# Editing a nanobody against a RidA family protein

The target is a RidA family protein from Actinomycetes. The site is a largely helical surface with neighbouring loops.

Target sequence: MTVRPIDNGNGLGSYTPAIVADGPFVFVSGQGSIVNGAYQPGSVYDETLLALGHVAELLEQAGSHPGLVLHCRVFLQDIADFIDFDRAYAKFFPEPRPARTTVQAAALPLGVRVEIDCTAAVRARGH

Starting nanobody: EVQLVESGGGVVQPGGSLRLSCVASRITVSSNMMAWYRQTPGNQRDWLATILRSGITLYADSVKGRFTVSRDNAKNTVYLQMNSLRPEDTALYYCRDMSNSYWGQGTLVTVSS

Modelled complex:
């Protein structure tokens, strides 16, 4: 499996502008700061890390890994929280970091402050 | 009541090593996503490392290669081995059960000459 990052120098945060890869792929549904079906409120930093922890657990079950994430979509309840979100995101993902879109949402499930979905490559056997 | 009790903090010189322990009660560490965080005064707690239920480990780039998270299922204990310590590693270190959002009370690590 080959992952090839492409950087145009125009990024505004902790992400790679584009990534080339071949499959297989896993598509992870949006994750938030939710434990046993209940919202776990916290700082945007803490909610981001819990959401990404859920992503990592699903990736592992699929034969993937956070270092194989290609693209994330990030939904913030309040775009003013971008810096705190990005600080957690940047600590979580190794370089090269996934391609990313970040937007403010009108509402998120259970009132979470951050929701993250992603697409990742799945590890080929023997690597 | 769930408890996470950290220990192993202390004063160490730069370049030194420490091993932190987090003993859990009323949860099973191998059945939960367990993590280490640290906090300096006036700042938010900062994520360092996670050990997934499978045993796979994840690290923040700032500690990768220096810190190692592990666990001993028989002792229901999570460890953080910290090597090549620097003054900027001085902090209160917390164990967290991320799956259920329980926190320990923290153990202090001071790196100074």

Every structure and binding outcome here is a computer prediction, and none has been measured. Numbering runs sequentially along each chain and follows no antibody scheme. Each mutant carries one edit to the nanobody and is compared with the reference, the best design so far.

## 1. What does serine 99 to threonine do?

The binder's Ser99 is in CDR3. Its contacts are unknown, since the starting design has no reliable pose. Computed binding goes down. The mutant cannot be placed confidently either, so there are no contacts to explain why.

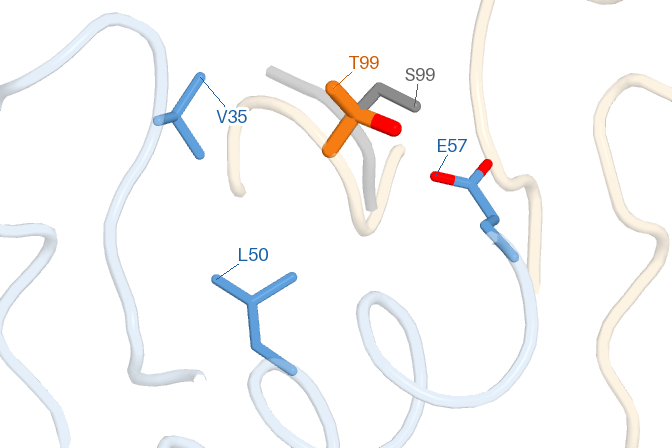
Serine 99 to threonine, with the old side chain gray, the new one orange, and target Val35, Leu50 and Glu57 blue. Throughout, dashed lines are the polar contacts of just the one model drawn; the text goes by what most predictions agree on, which may be fewer bonds.

## 2. What follows from serine 54 to arginine?

Ser54, in the binder's CDR2, likewise has no known partners. Computed binding goes up, and this mutant becomes the reference. A pose emerges, with Arg54 lying against target Glu60 and Gln61 and hydrogen bonding to Glu60 through the backbone. A long, positive side chain probably suits this acidic patch.

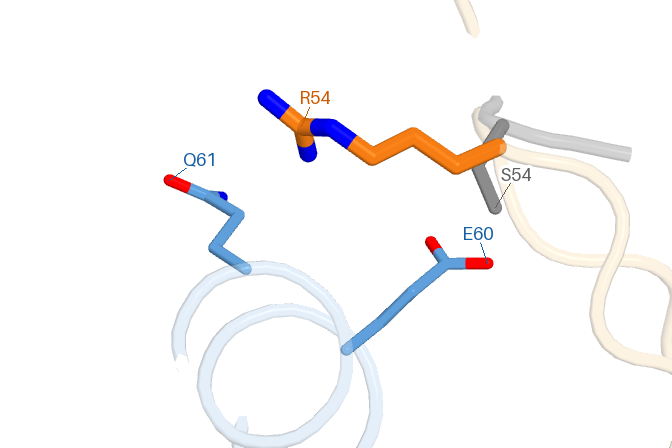
Serine 54 to arginine, with target Glu60 and Gln61.

## 3. How does leucine 58 to arginine fare?

The binder's Leu58, in CDR2, rests on target Pro66 and Phe92. Computed binding drops sharply with the edit, and no dependable pose remains. These nonpolar rings probably offer a charged group little in return for shedding its water.

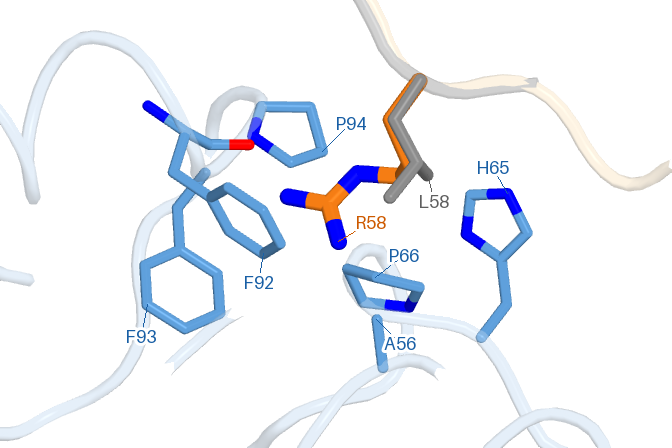
Leucine 58 to arginine, overlaid on the earlier pose, with target Pro66 and Phe92.

## 4. What about methionine 33 to asparagine?

From CDR1, the binder's Met33 lies against target Gly53 and Glu57. Computed binding goes far down, leaving the pose uncertain. Glycine leaves an open spot on the target helix, which short, polar asparagine may cover less well than methionine.

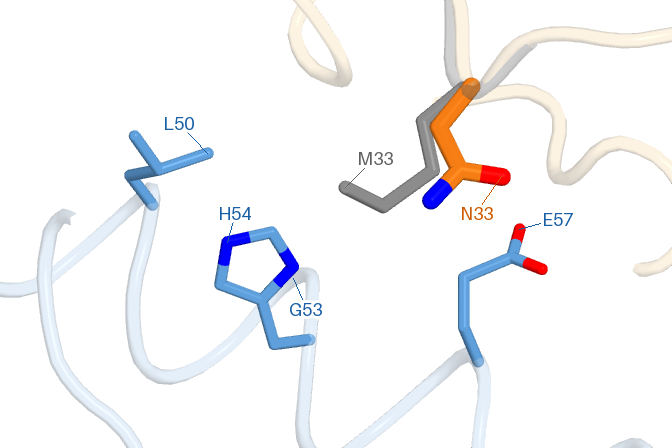
Methionine 33 to asparagine, overlaid on the earlier pose, with target Gly53, His54 and Glu57.

## 5. What comes of isoleucine 56 to leucine?

The binder's Ile56, in CDR2, touches target Glu60 and His65 and makes a backbone hydrogen bond to Glu60. Computed binding rises, so the edit is kept.

Leu56 touches the same pair, but binder residues 54 to 56 lose their backbone bonds to Glu60, and Leu52 loses contact with it. Meanwhile, target Arg87 gains a hydrogen bond from the framework's Gln44 and a salt bridge from the framework's Asp46. Moving the side chain's branch may let the whole nanobody settle differently.

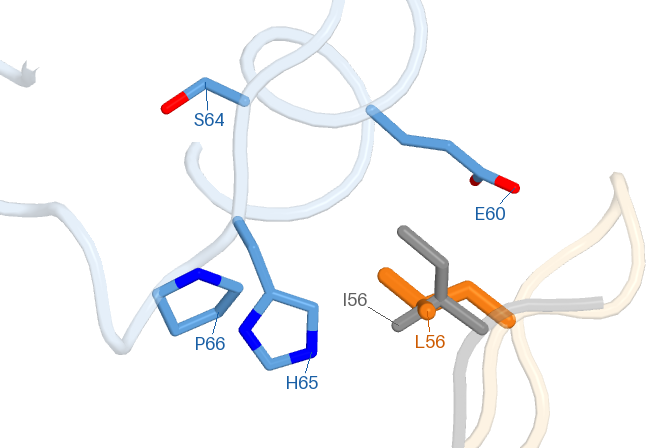
Isoleucine 56 to leucine, with target Glu60, His65 and Pro66.

## 6. What happens with leucine 52 to valine?

In CDR2, the binder's Leu52 nestles against target Ala56 and Glu57. The edit sends computed binding steeply down, and the mutant has no clear placement. Valine is also nonpolar but one carbon shorter, so it may fall short of the helix.

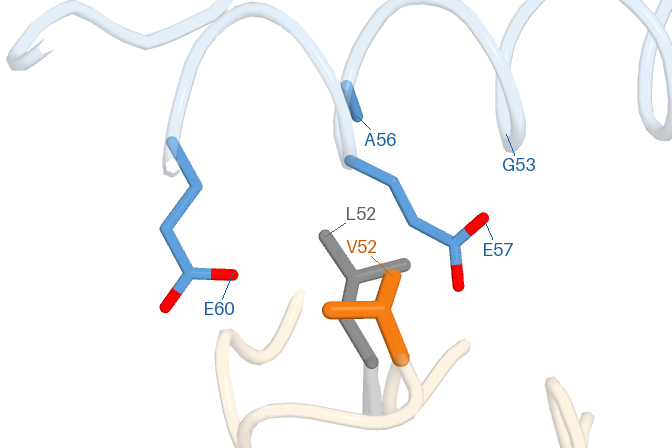
Leucine 52 to valine, with target Ala56 and Glu57.

## 7. And leucine 52 to histidine?

This edit replaces the same binder leucine, beside target Ala56 and Glu57. Computed binding again falls a long way, with no trustworthy pose. Histidine has reach, but it is flat and polar. Together, the two mutants suggest a need for both leucine's shape and its greasiness.

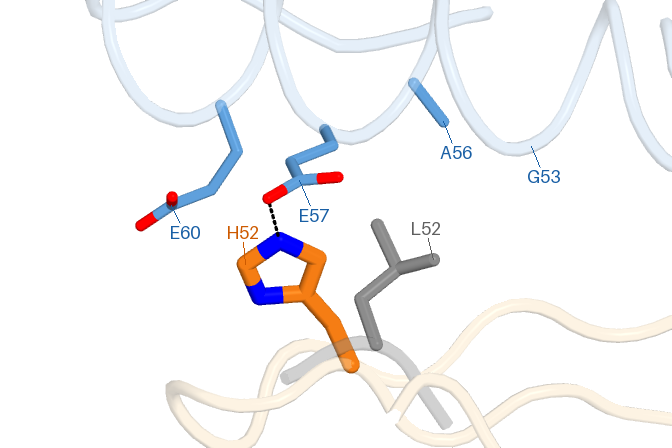
Leucine 52 to histidine, with target Gly53, Ala56 and Glu57.

## 8. What does tyrosine 59 to asparagine do?

The binder's Tyr59, in CDR2, only grazes target Lys91. Computed binding holds about steady, and the reference stays. Asn59 is just as marginal a contact, so the aromatic ring seems to contribute little.

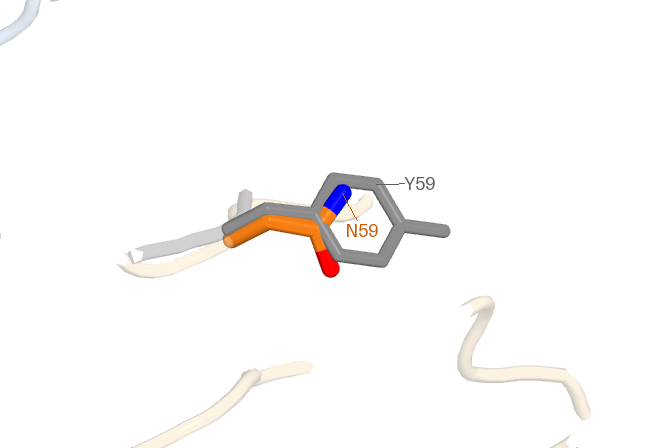
Tyrosine 59 to asparagine, with no target residue near enough to draw.

## 9. How does glycine 55 to tyrosine fare?

Gly55, in the binder's CDR2, makes only glancing contact with target Glu60. Computed binding goes down heavily, and the pose becomes unreliable. So faint a contact does not explain this. Glycine permits backbone angles that other residues resist, and the loop may need them.

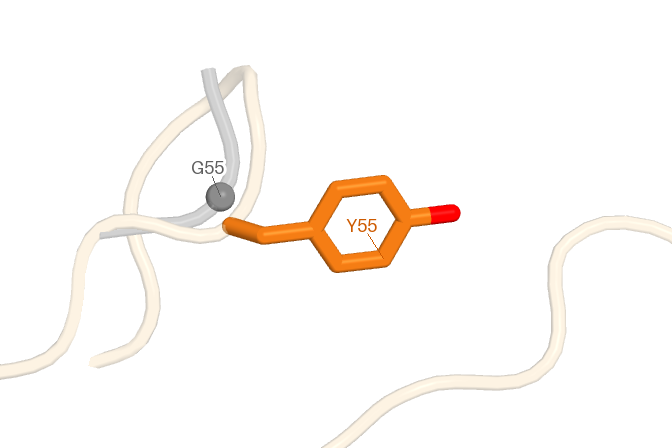
Glycine 55 to tyrosine, overlaid on the earlier pose, with no target residue near enough to draw.

## 10. What about leucine 58 to isoleucine?

The binder's Leu58 still sits on target Pro66 and Phe92. The edit leaves computed binding essentially unchanged and is not carried forward. Ile58 meets the same two rings. Given the arginine result, this patch appears to want a nonpolar side chain without caring where it branches.

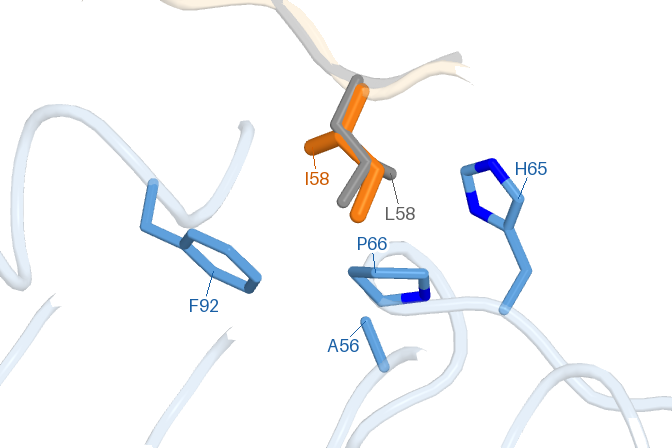
Leucine 58 to isoleucine, with target Pro66 and Phe92.

## 11. What does serine 99 to threonine do in this reference?

The binder's Ser99 now brushes target Val35 and Gln40. Computed binding goes up, giving a new reference. Thr99 presses against Val35, plausibly through its extra methyl group, and forms a backbone hydrogen bond to Gln40. The same edit hurt the starting design, so its benefit may depend on the rest of the nanobody already being seated.

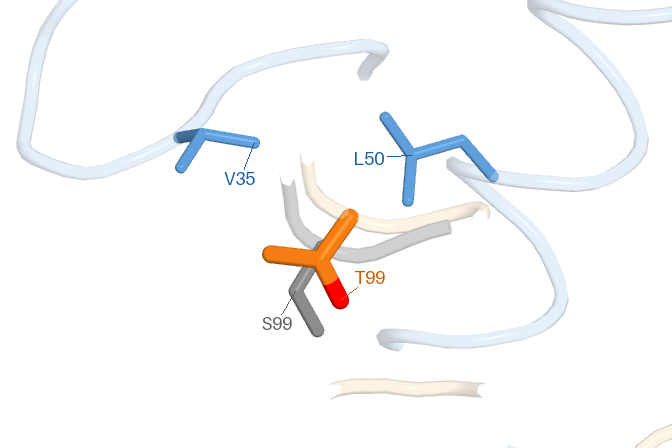
Serine 99 to threonine, with target Val35 and Leu50.

## 12. What follows from serine 101 to threonine?

In CDR3, the binder's Ser101 lies against target Gln40 and makes a backbone hydrogen bond to it. Up goes computed binding, and the edit joins the reference.

Thr101 still touches Gln40, but the backbone bond to that residue now comes from binder Met98, while Ser101's and Thr99's are gone. Met98 also gains contact with target Leu50. The branched threonine may nudge CDR3 into a closer fit.

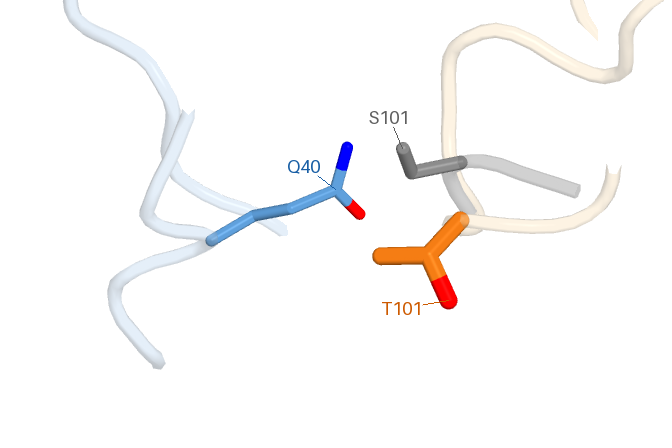
Serine 101 to threonine, with target Gln40.

## 13. What comes of arginine 54 to serine?

The binder's Arg54 lies along target Glu60 and Gln61. With serine restored, computed binding goes down by a wide margin.

Ser54 hydrogen bonds to Glu60, and binder Arg96 gains packing against target Asp46. However, binder Arg53, Leu56 and Met98 lose backbone bonds to target Glu57, Glu60 and Gln40, respectively. Arginine's length and charge seem to steady the wider interface.

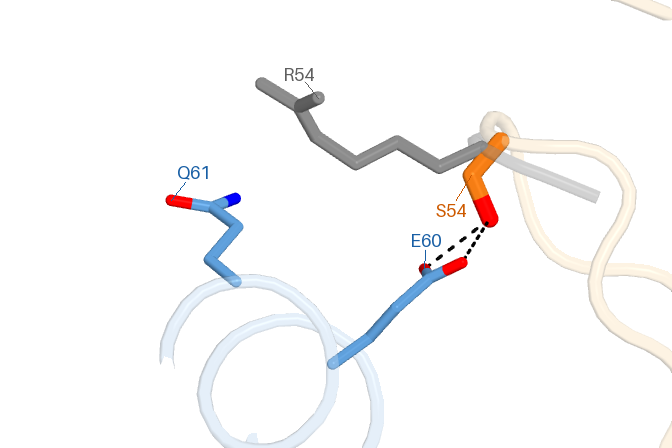
Arginine 54 to serine, with target Glu60 and Gln61.

## 14. And arginine 53 to serine?

The binder's Arg53, in CDR2, holds target Glu57 through a salt bridge, a backbone hydrogen bond and packing. Computed binding plunges, and no convincing pose is found. Small, neutral serine cannot form the salt bridge, which is probably an anchor.

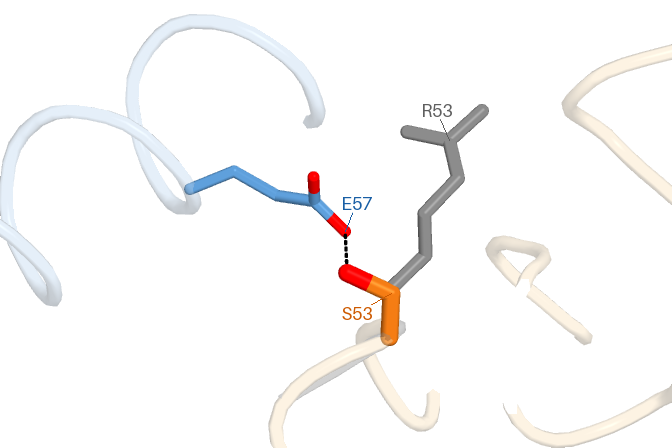
Arginine 53 to serine, with target Glu57.

## 15. What happens with arginine 96 to threonine?

From CDR3, the binder's Arg96 forms a salt bridge with the target's Asp46. The edit brings a large drop in computed binding and leaves the placement in doubt. Threonine has neither the charge nor the reach, so a second anchor is likely lost.

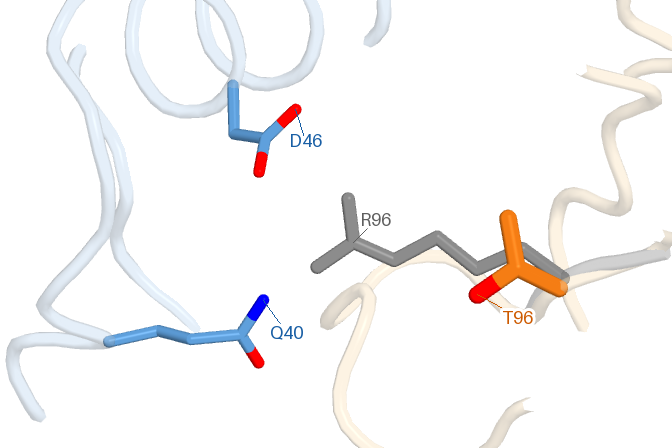
Arginine 96 to threonine, overlaid on the earlier pose, with target Gln40 and Asp46.

## 16. How does methionine 33 to tryptophan fare?

The binder's Met33 now covers target Gly53, His54 and Glu57. Computed binding goes far down, without a credible pose. Tryptophan's rigid rings may be too bulky here. Alongside the asparagine result, this points to a snug space for a slender, nonpolar chain.

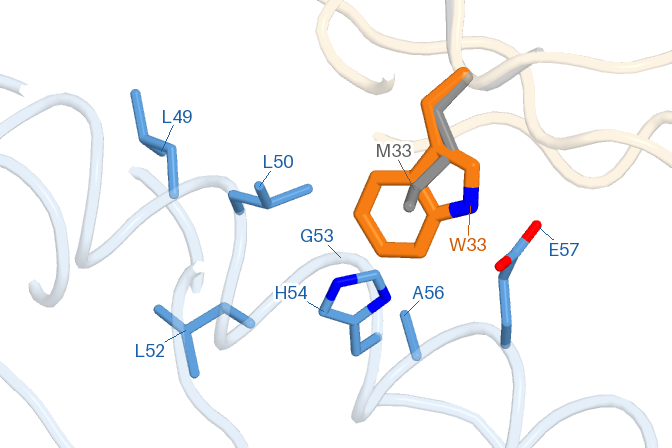
Methionine 33 to tryptophan, overlaid on the earlier pose, with target Gly53, His54 and Glu57.

## 17. What does leucine 56 to tyrosine do?

In this reference, the binder's Leu56 touches target Glu60 and makes a backbone hydrogen bond to it. Computed binding falls steeply with the edit.

Tyr56 keeps that bond, hydrogen bonds to target His65 and rests on His65 and Pro66. Binder Leu52, Arg54 and Gly55 also regain contacts with Glu60. Farther away, binder Gln44 and Met98 lose hydrogen bonds to target Arg87 and Gln40, and Thr99 leaves target Val35. As with isoleucine, a tighter CDR2 grip on Glu60 may come at the expense of distant contacts.

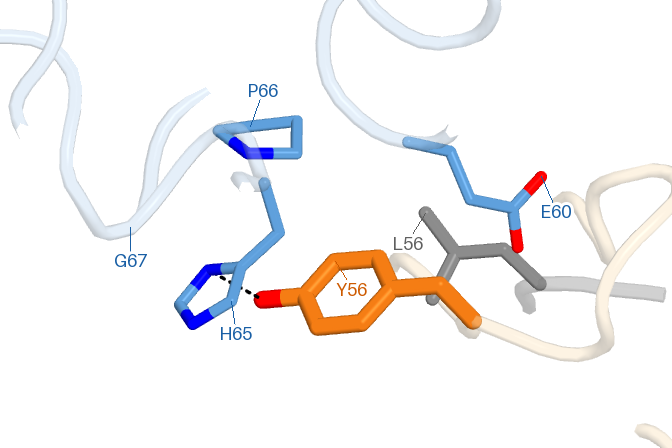
Leucine 56 to tyrosine, with target Glu60, His65 and Pro66.

## What this target wants from a binder

The best design is mutant 12, combining serine 54 to arginine, isoleucine 56 to leucine, serine 99 to threonine and serine 101 to threonine. Its computed binding is far above the start's, though the modelled interface is only moderately certain.

Final nanobody: EVQLVESGGGVVQPGGSLRLSCVASRITVSSNMMAWYRQTPGNQRDWLATILRRGLTLYADSVKGRFTVSRDNAKNTVYLQMNSLRPEDTALYYCRDMTNTYWGQGTLVTVSS

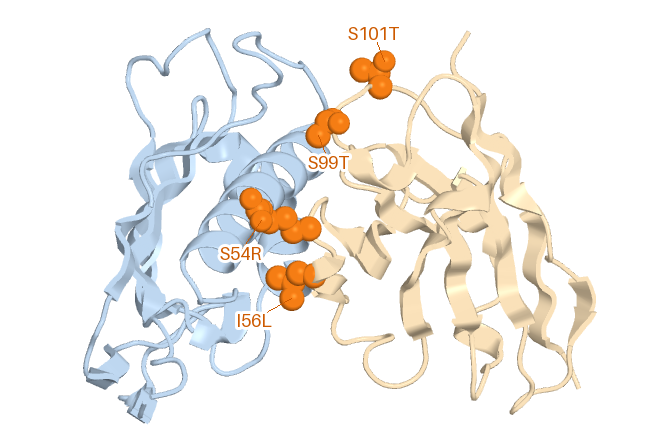
The final complex, with the target pale blue, the binder pale orange and the side chains that differ from the start as orange spheres.

The predictions favor arginines facing the target's acidic residues: binder Arg53 at Glu57, Arg54 beside Glu60, and Arg96 at target Asp46. They also favor well-fitted nonpolar side chains: binder Met33 over Gly53, Leu52 against Ala56, Leu56 beside Glu60, and leucine or isoleucine at 58 on Pro66 and Phe92. Once the nanobody is seated, threonines at 99 and 101 suit the target's Val35 and Gln40.

The framework contributes too, although these contacts are untested by edits. Binder Trp47 lies on target Tyr45, Leu49, Lys91 and Phe92, while binder Asp46 and Asp61 form salt bridges with target Arg87, Lys91 and Arg97.

The predictions argue against trading those arginines for small neutral residues, putting a positive charge at binder position 58, or placing large aromatics at 33, 55 or 56. Shorter or more polar residues at 33 and 52 also fare poorly. Extra contacts at one position appear worthwhile only if the rest of the interface holds.